Designing a minibinder against bacterial cytochrome c

This site on bacterial cytochrome c mixes lysines, arginines and acidic side chains with a few nonpolar ones. A binder must fit that uneven surface while compensating for the water it strips from charged groups.

Target sequence: MRPRSMTLFAVFAAAATGSRLGAQAADAKANYDENCRKCHGVRGTPPKTMKEKFPKIATFDAKFLETHSVDSMVKVLTKGKNDDMKSFKDKMSPAELKAVAEYVHELQKAKP

Starting 78-residue binder: MEELLARIAKILEGFSEEELYEMMERIEEEMDETMDMIEAAKSPEEKEELEKRNDMLMKIRFLMNDEVLKKQREKRAQ

Structure prediction before any mutation:
């Protein structure tokens, strides 16, 4: 007799402690890659070509992040910003919108 | 043009997600440098050639983005 619960406990406990944070960040990274990176760039600094095409595009630098909370960014993503950046409420759940906004706040920190 | 991009897309399959992110960041830097050269171009012919180069860099950047997304989807399917 093989107790599935004991095997699942050991695997899940180890994965949940370490992997849960990593998995959530990976999901946010994937959503950024799919919905945002094309225009906003790998690290949240749009290439000059994108700034020329979309003059109102935000750069996710320290100044932007200090003046725009995660919650305010979720509101913008939910409503849409303008004709060039429409609502994402049909593409991402509220939890996914929050996670991607949190990921944007981490983009510039990874750079040495 | 389509044949070249298809060959590039095939080559990109051989890189890891991490390598593709690094390559995309370098492409973004190269595009900014190319834009600076466009602004400094001395002739319409030089400007047009630089604009074609920048357009190609943009297309390669998008192919890298597409490959990253494919790799992420394949991971989820496992």
């Amino acid at each position: 007799m093989r107790p599935r619960s004991m095997t699942l406990f050991a695997v899940f406990a180890a994965a949940a402690t370490g992997s849960r944070l990593g998995a959530q960040a990976a999901d946010a990274k994937a959503n950024y890659d799919e919905n945002c990176r094309k225009c906003h760039g790998v690290r949240g600094t749009p290439p000059k070509t994108m700034k020329e095409k979309f003059p109102k595009i935000a750069t996710f630098d320290a100044k932007f992040l200090e003046t725009h909370s995660v919650d305010s960014m979720v509101k913008v993503l939910t409503k849409g910003k303008n004709d060039d950046m429409k609502s994402f409420k049909d593409k991402m759940s509220p939890a996914e919108l929050k996670a991607v906004a949190e990921y944007v706040h981490e983009l510039q920190k990874a750079k040495p | 043009m389509e044949e070249l991009l298809a060959r590039i897309a095939k080559i990109l399959e051989g890189f890891s997600e991490e390598e593709l992110y690094e390559m995309m960041e370098r492409i973004e830097e190269e595009m900014d440098e190319t834009m600076d050269m466009i602004e400094a171009a001395k002739s319409p012919e030089e400007k047009e050639e630089l604009e074609k180069r920048n357009d190609m860099l943009m297309k390669i950047r998008f192919l890298m983005n597409d490959e990253v997304l494919k790799k992420q989807r394949e991971k989820r399917a496992q």

All structures and binding effects here are computed rather than measured, and may be mistaken. Each mutant is made from, and compared with, the baseline, meaning the best design so far.

In the binder's second helix, Met24 rests against target Arg37, and Glu25 forms salt bridges with target Arg43 and Lys111. What is the predicted verdict on M24R with E25K?

Result: Strongly detrimental. No reliable bound arrangement emerges. Both replacements add positive charge near positive target residues, so repulsion is a plausible cause.

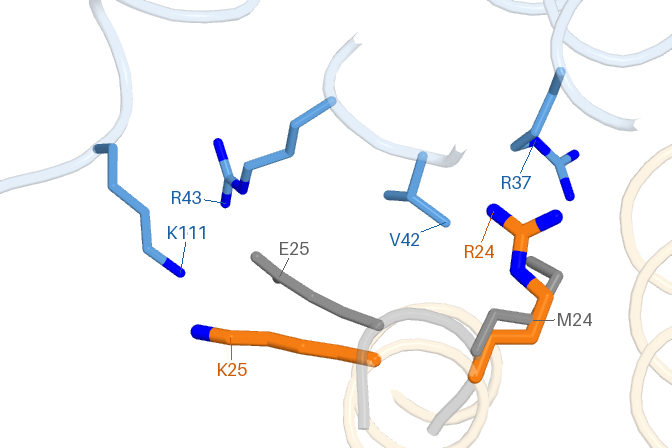
M24R and E25K overlaid on the baseline pose near target Arg37, Arg43 and Lys111, with old side chains gray, new ones orange and target residues blue. These views use one predicted model apiece and draw its polar contacts as dashes; the text counts only contacts that most of the models share.

Binder Tyr21, in the second helix, touches target Lys29 and hydrogen-bonds to Asp33. Binder Asn54, in the third, hydrogen-bonds to target Thr49. Does Y21A with N54H strengthen binding?

Result: No, predicted binding gets far weaker, and the binder cannot be placed with confidence. Alanine lacks tyrosine's ring and hydroxyl, and histidine may fit poorly; either could be responsible.

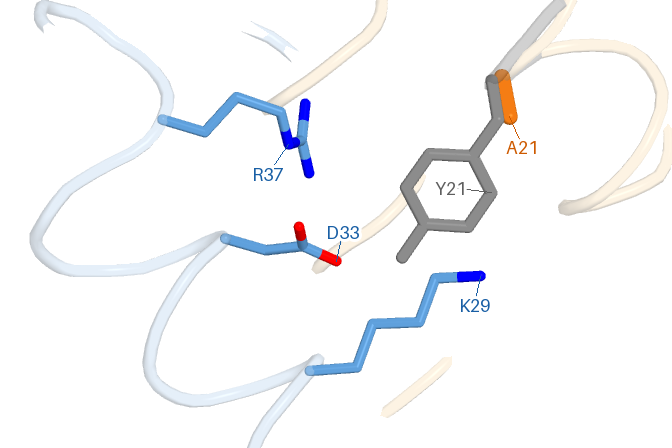
Y21A overlaid on the baseline pose near target Lys29, Asp33 and Arg37.

Binder Tyr21 contacts target Lys29 and Asp33, while Phe62, in the binder's third helix, lies against target Lys38. How does Y21F with F62L affect the thermodynamic favourability of binding?

Result: It is predicted to fall sharply, leaving the complex's geometry uncertain. Losing the tyrosine hydroxyl or the ring beside target Lys38 may matter, but their effects cannot be separated.

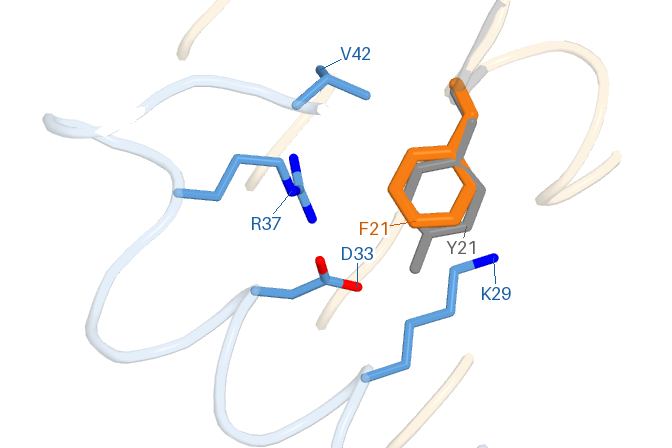
Y21F overlaid on the baseline pose near target Lys29, Asp33 and Arg37.

Binder Arg61, in the third helix, hydrogen-bonds to the backbone of target Arg37 and Lys38 and touches Lys38 and Pro47. Binder Tyr21 still bonds to target Asp33. Is Y21N with R61Y tolerated without loss of affinity?

Result: Yes, and predicted affinity improves greatly, making this the baseline. Asn21 hydrogen-bonds to target Arg37, Tyr61 lies against target Lys38, and binder Glu17 and Met31 gain contacts with target Lys29 and Pro47, respectively. The amide may suit arginine's polar tip, and the ring lysine's hydrocarbon stem, though neither replacement earns sole credit.

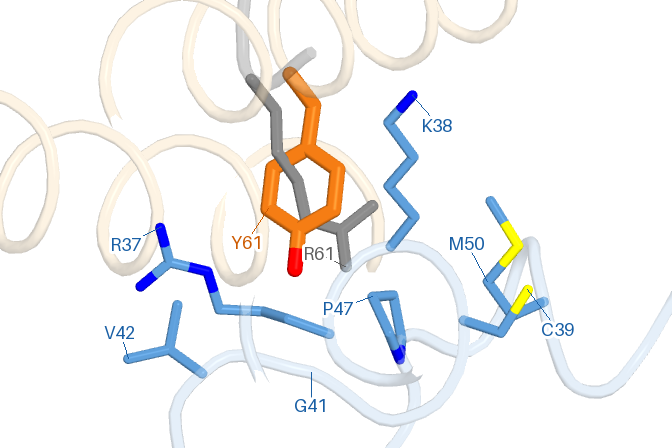
R61Y near target Arg37, Lys38, Val42 and Pro47.

Binder Glu25 now touches target Val42 and pairs with Arg43, while binder Phe62 contacts target Lys38 and Met50. Is E25W with F62E likely to make the binder stickier?

Result: No, it is predicted to be less sticky. Trp25 reaches target Pro112 but gives up the Arg43 salt bridge. Glu62 pairs with target Lys38, while binder Asp66 loses its own bridge to that lysine. The new contacts may not repay these losses.

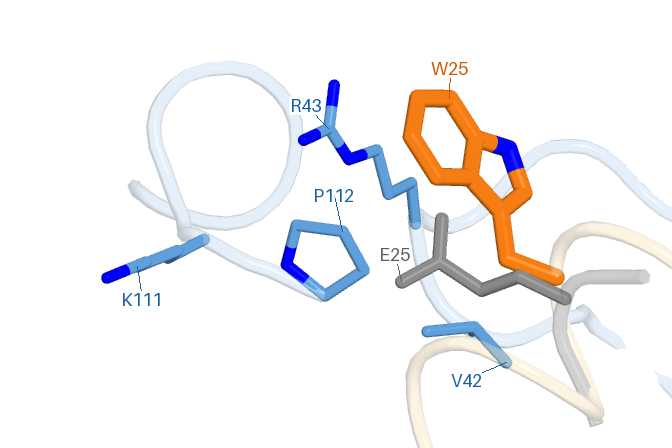
E25W near target Val42, Arg43, Lys111 and Pro112.

Binder Asp32, in the second helix, hydrogen-bonds to the backbone of target Lys48, and binder Asn54 bonds to target Thr49. How does binding shift, if at all, with D32N and N54D?

Result: Predicted binding shifts upward, and this mutant becomes the baseline. Both hydrogen bonds persist, and Asp54 also nestles against target Thr49. Net charge is unchanged, so the pair may simply position that charge better.

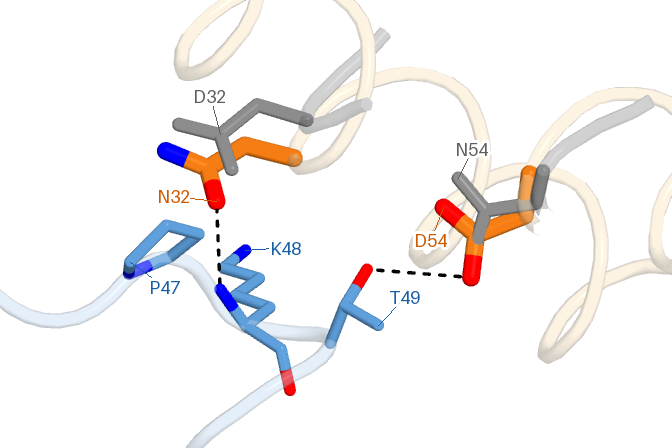
D32N and N54D near target Pro47, Lys48 and Thr49.

Binder Leu69, in the third helix, sits against target Asp33 and Glu34. What is the predicted verdict on L69V?

Result: Beneficial, and it joins the baseline. Valine touches the same residues, so the contacts do not explain the gain. A smaller nonpolar group may crowd these acids less.

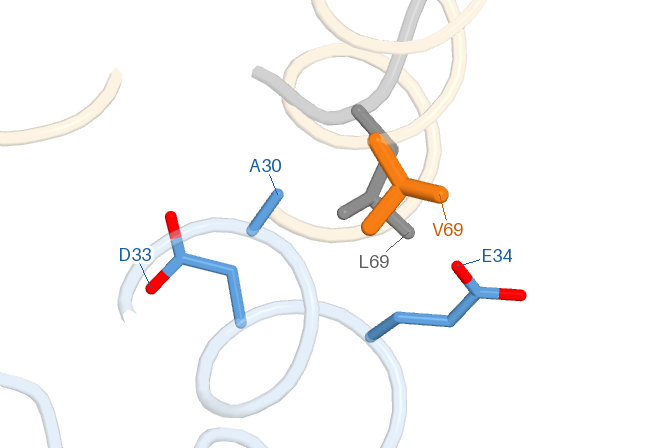
L69V near target Ala30, Asp33 and Glu34.

Binder Met31, in the second helix, leans on target Pro47. Does M31Y strengthen binding?

Result: No, modelled binding gets much weaker. Tyr31 still meets the proline, but binder Met35 and Asp54 lose their packing against target Thr49. The bulky ring may push its neighbours out of place.

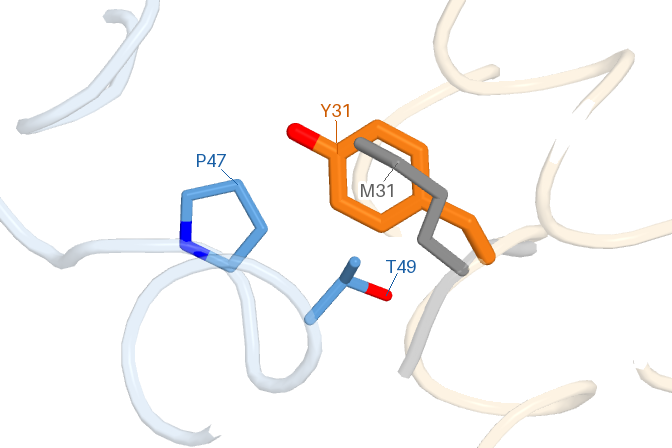
M31Y near target Pro47 and Thr49.

Binder Gln72, in the third helix, touches target Ala30 and hydrogen-bonds to Asp33. How does Q72M affect the favourability of binding?

Result: It is computed to go down. Met72 contacts target Lys29 and Ala30 but loses the hydrogen bond. That loss may outweigh a new salt bridge between binder Arg76 and target Asp27.

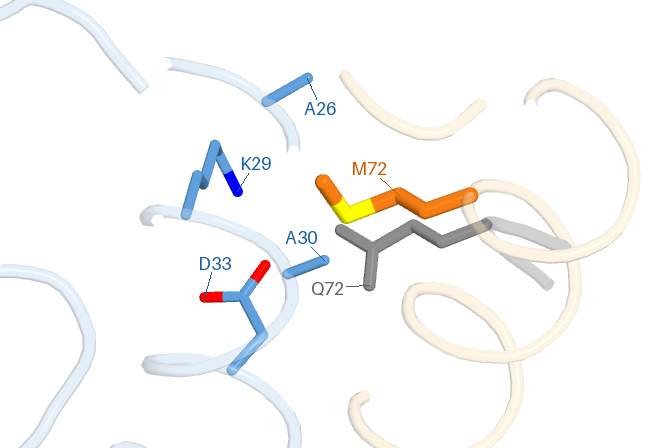
Q72M near target Lys29, Ala30 and Asp33.

Binder Asn21 and third-helix Asn65 both hydrogen-bond to target Arg37, and to the target backbone at Pro112 and Asp33, respectively. Is N21A with N65Y tolerated without loss of affinity?

Result: No, much predicted affinity is lost, and no dependable complex emerges. Removing both amides probably dismantles the network around target Arg37, although their separate contributions are unknown.

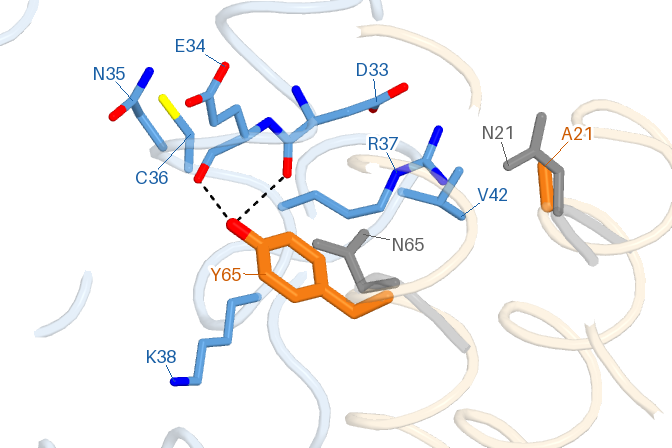
N65Y and N21A overlaid on the baseline pose near target Asp33, Arg37 and Lys38.

Binder Arg73, in the third helix, forms a salt bridge with target Glu34. Is R73K likely to make the binder stickier?

Result: No, predicted stickiness is about the same, and the baseline keeps arginine. Lysine preserves the bridge, suggesting that either positive side chain serves.

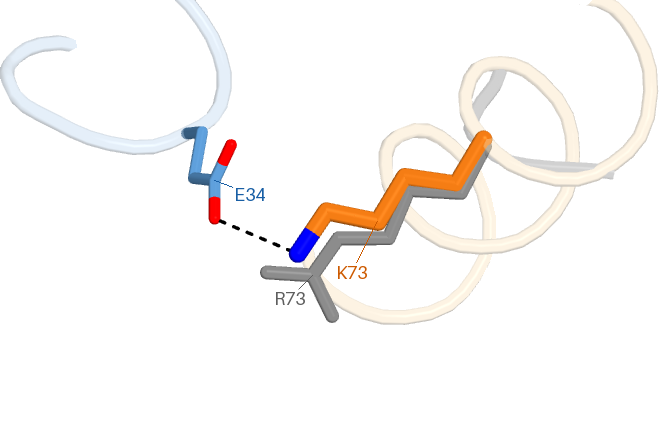
R73K near target Glu34.

Binder Met31 rests on target Pro47. How does binding shift, if at all, with M31I?

Result: Predicted binding hardly shifts, and methionine stays. Ile31 only grazes target Pro47 and Thr49, while binder Tyr61 gains contact with that proline and binder Glu28 loses it. Such rearrangements may roughly cancel.

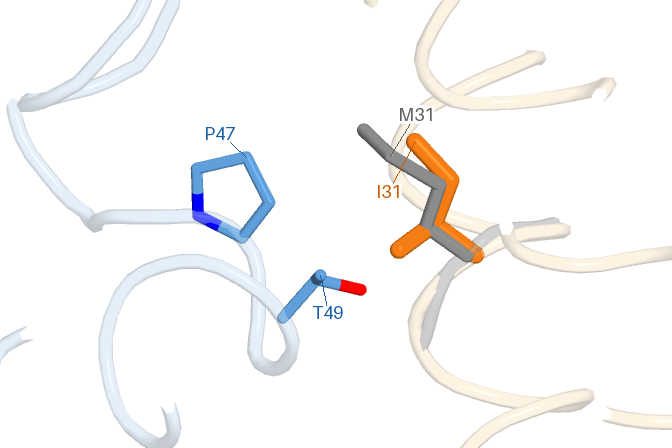
M31I near target Pro47 and Thr49.

Binder Asn32 touches target Lys48 and hydrogen-bonds to its backbone. What is the predicted verdict on N32L?

Result: Strongly detrimental, with no trustworthy placement of the binder. Leucine's side chain cannot make the hydrogen bond that aspartate and asparagine both supply, which suggests that this bond is an anchor.

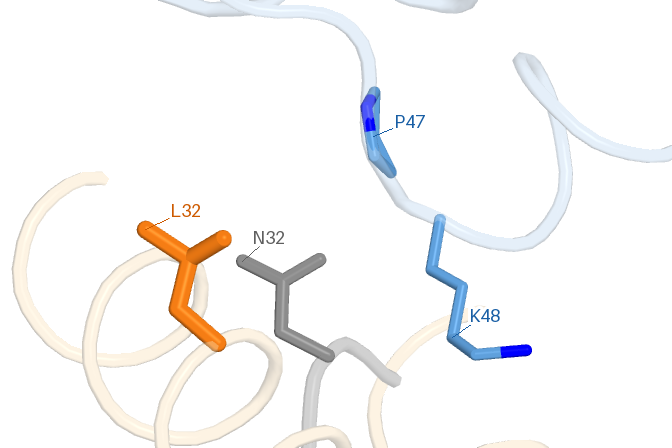
N32L overlaid on the baseline pose near target Pro47 and Lys48.

Binder Asn21 bonds to target Arg37 and Pro112, and binder Phe62 lies against target Lys38 and Met50. Does N21I with F62Y strengthen binding?

Result: No, binding is expected to be far weaker. Ile21 touches target Val42 and forfeits the hydrogen bonds, whereas Tyr62 keeps phenylalanine's partners. The lost bonds are a likely cause, but the added hydroxyl could contribute.

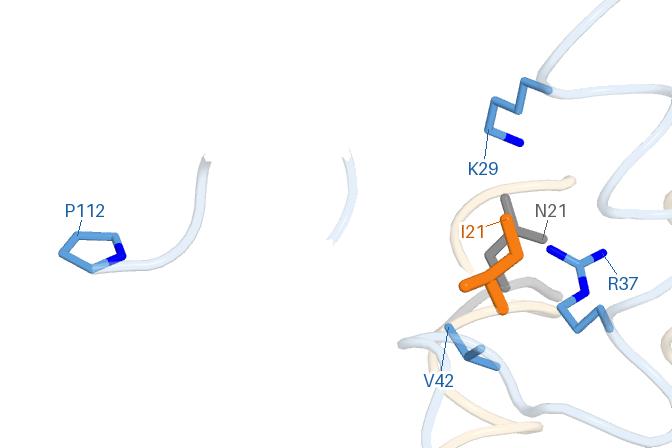
N21I near target Arg37, Val42 and Pro112.

Binder Val68, in the third helix, only brushes target Asp33 and Arg37. How does V68N affect the favourability of binding?

Result: It is predicted to drop steeply, although Asn68 gains a hydrogen bond to target Arg37. The contacts do not explain this. Asparagine may cost more to dehydrate than the bond returns.

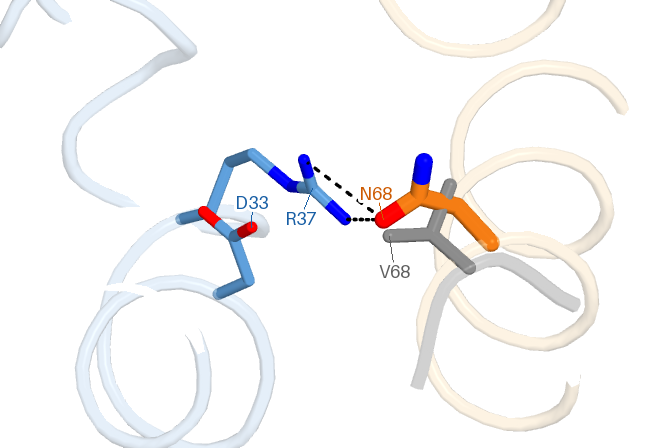
V68N near target Asp33 and Arg37.

Binder Tyr61 lies along target Lys38. Is Y61F tolerated without loss of affinity?

Result: Yes, predicted affinity is essentially unchanged, and the baseline keeps tyrosine. Phe61 touches target Lys38 and Val42, suggesting that the hydroxyl is dispensable.

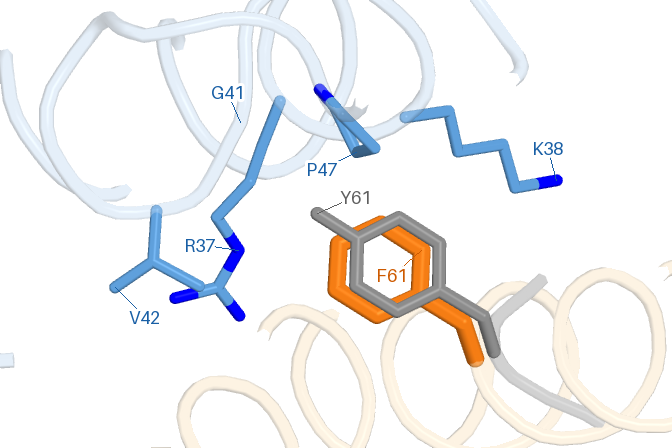
Y61F near target Lys38, Val42 and Pro47.

The best design overall carries Y21N, D32N, N54D, R61Y and L69V, and is predicted to bind far better than the start.

Final sequence: MEELLARIAKILEGFSEEELNEMMERIEEEMNETMDMIEAAKSPEEKEELEKRDDMLMKIYFLMNDEVVKKQREKRAQ

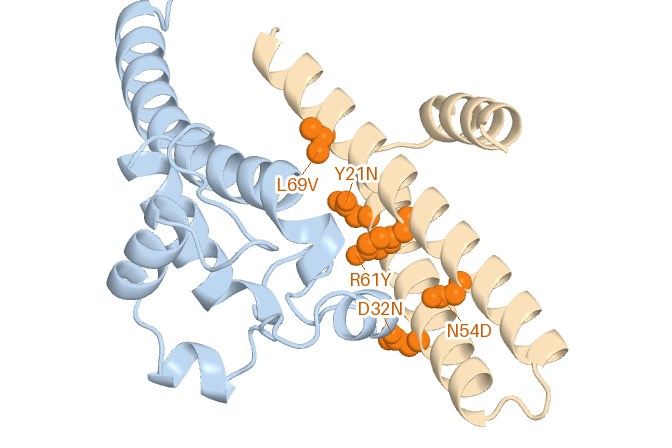
The whole final complex, with the target pale blue, the binder pale orange and side chains that differ from the start as orange spheres.

The predictions favour compact hydrogen-bonding side chains on the binder: Asn21 and Asn65 around target Arg37, Asn32 at the backbone of target Lys48, and Asp54 at target Thr49. They also favour aromatic rings at binder positions 61 and 62 beside target Lys38, and a small Val69 and polar Gln72 beside target Asp33. The preferred design matches charges too, with Glu25 facing target Arg43 and either arginine or lysine at 73 facing target Glu34. Support is most direct at positions 32, 69 and 72, where single replacements change the outcome; most other preferences rest on paired replacements.

The predictions disfavour making binder positions 24 and 25 both positive, exchanging hydrogen-bonding side chains for nonpolar ones at 21, 32 or 72, and placing tyrosine at 31 or asparagine at 68.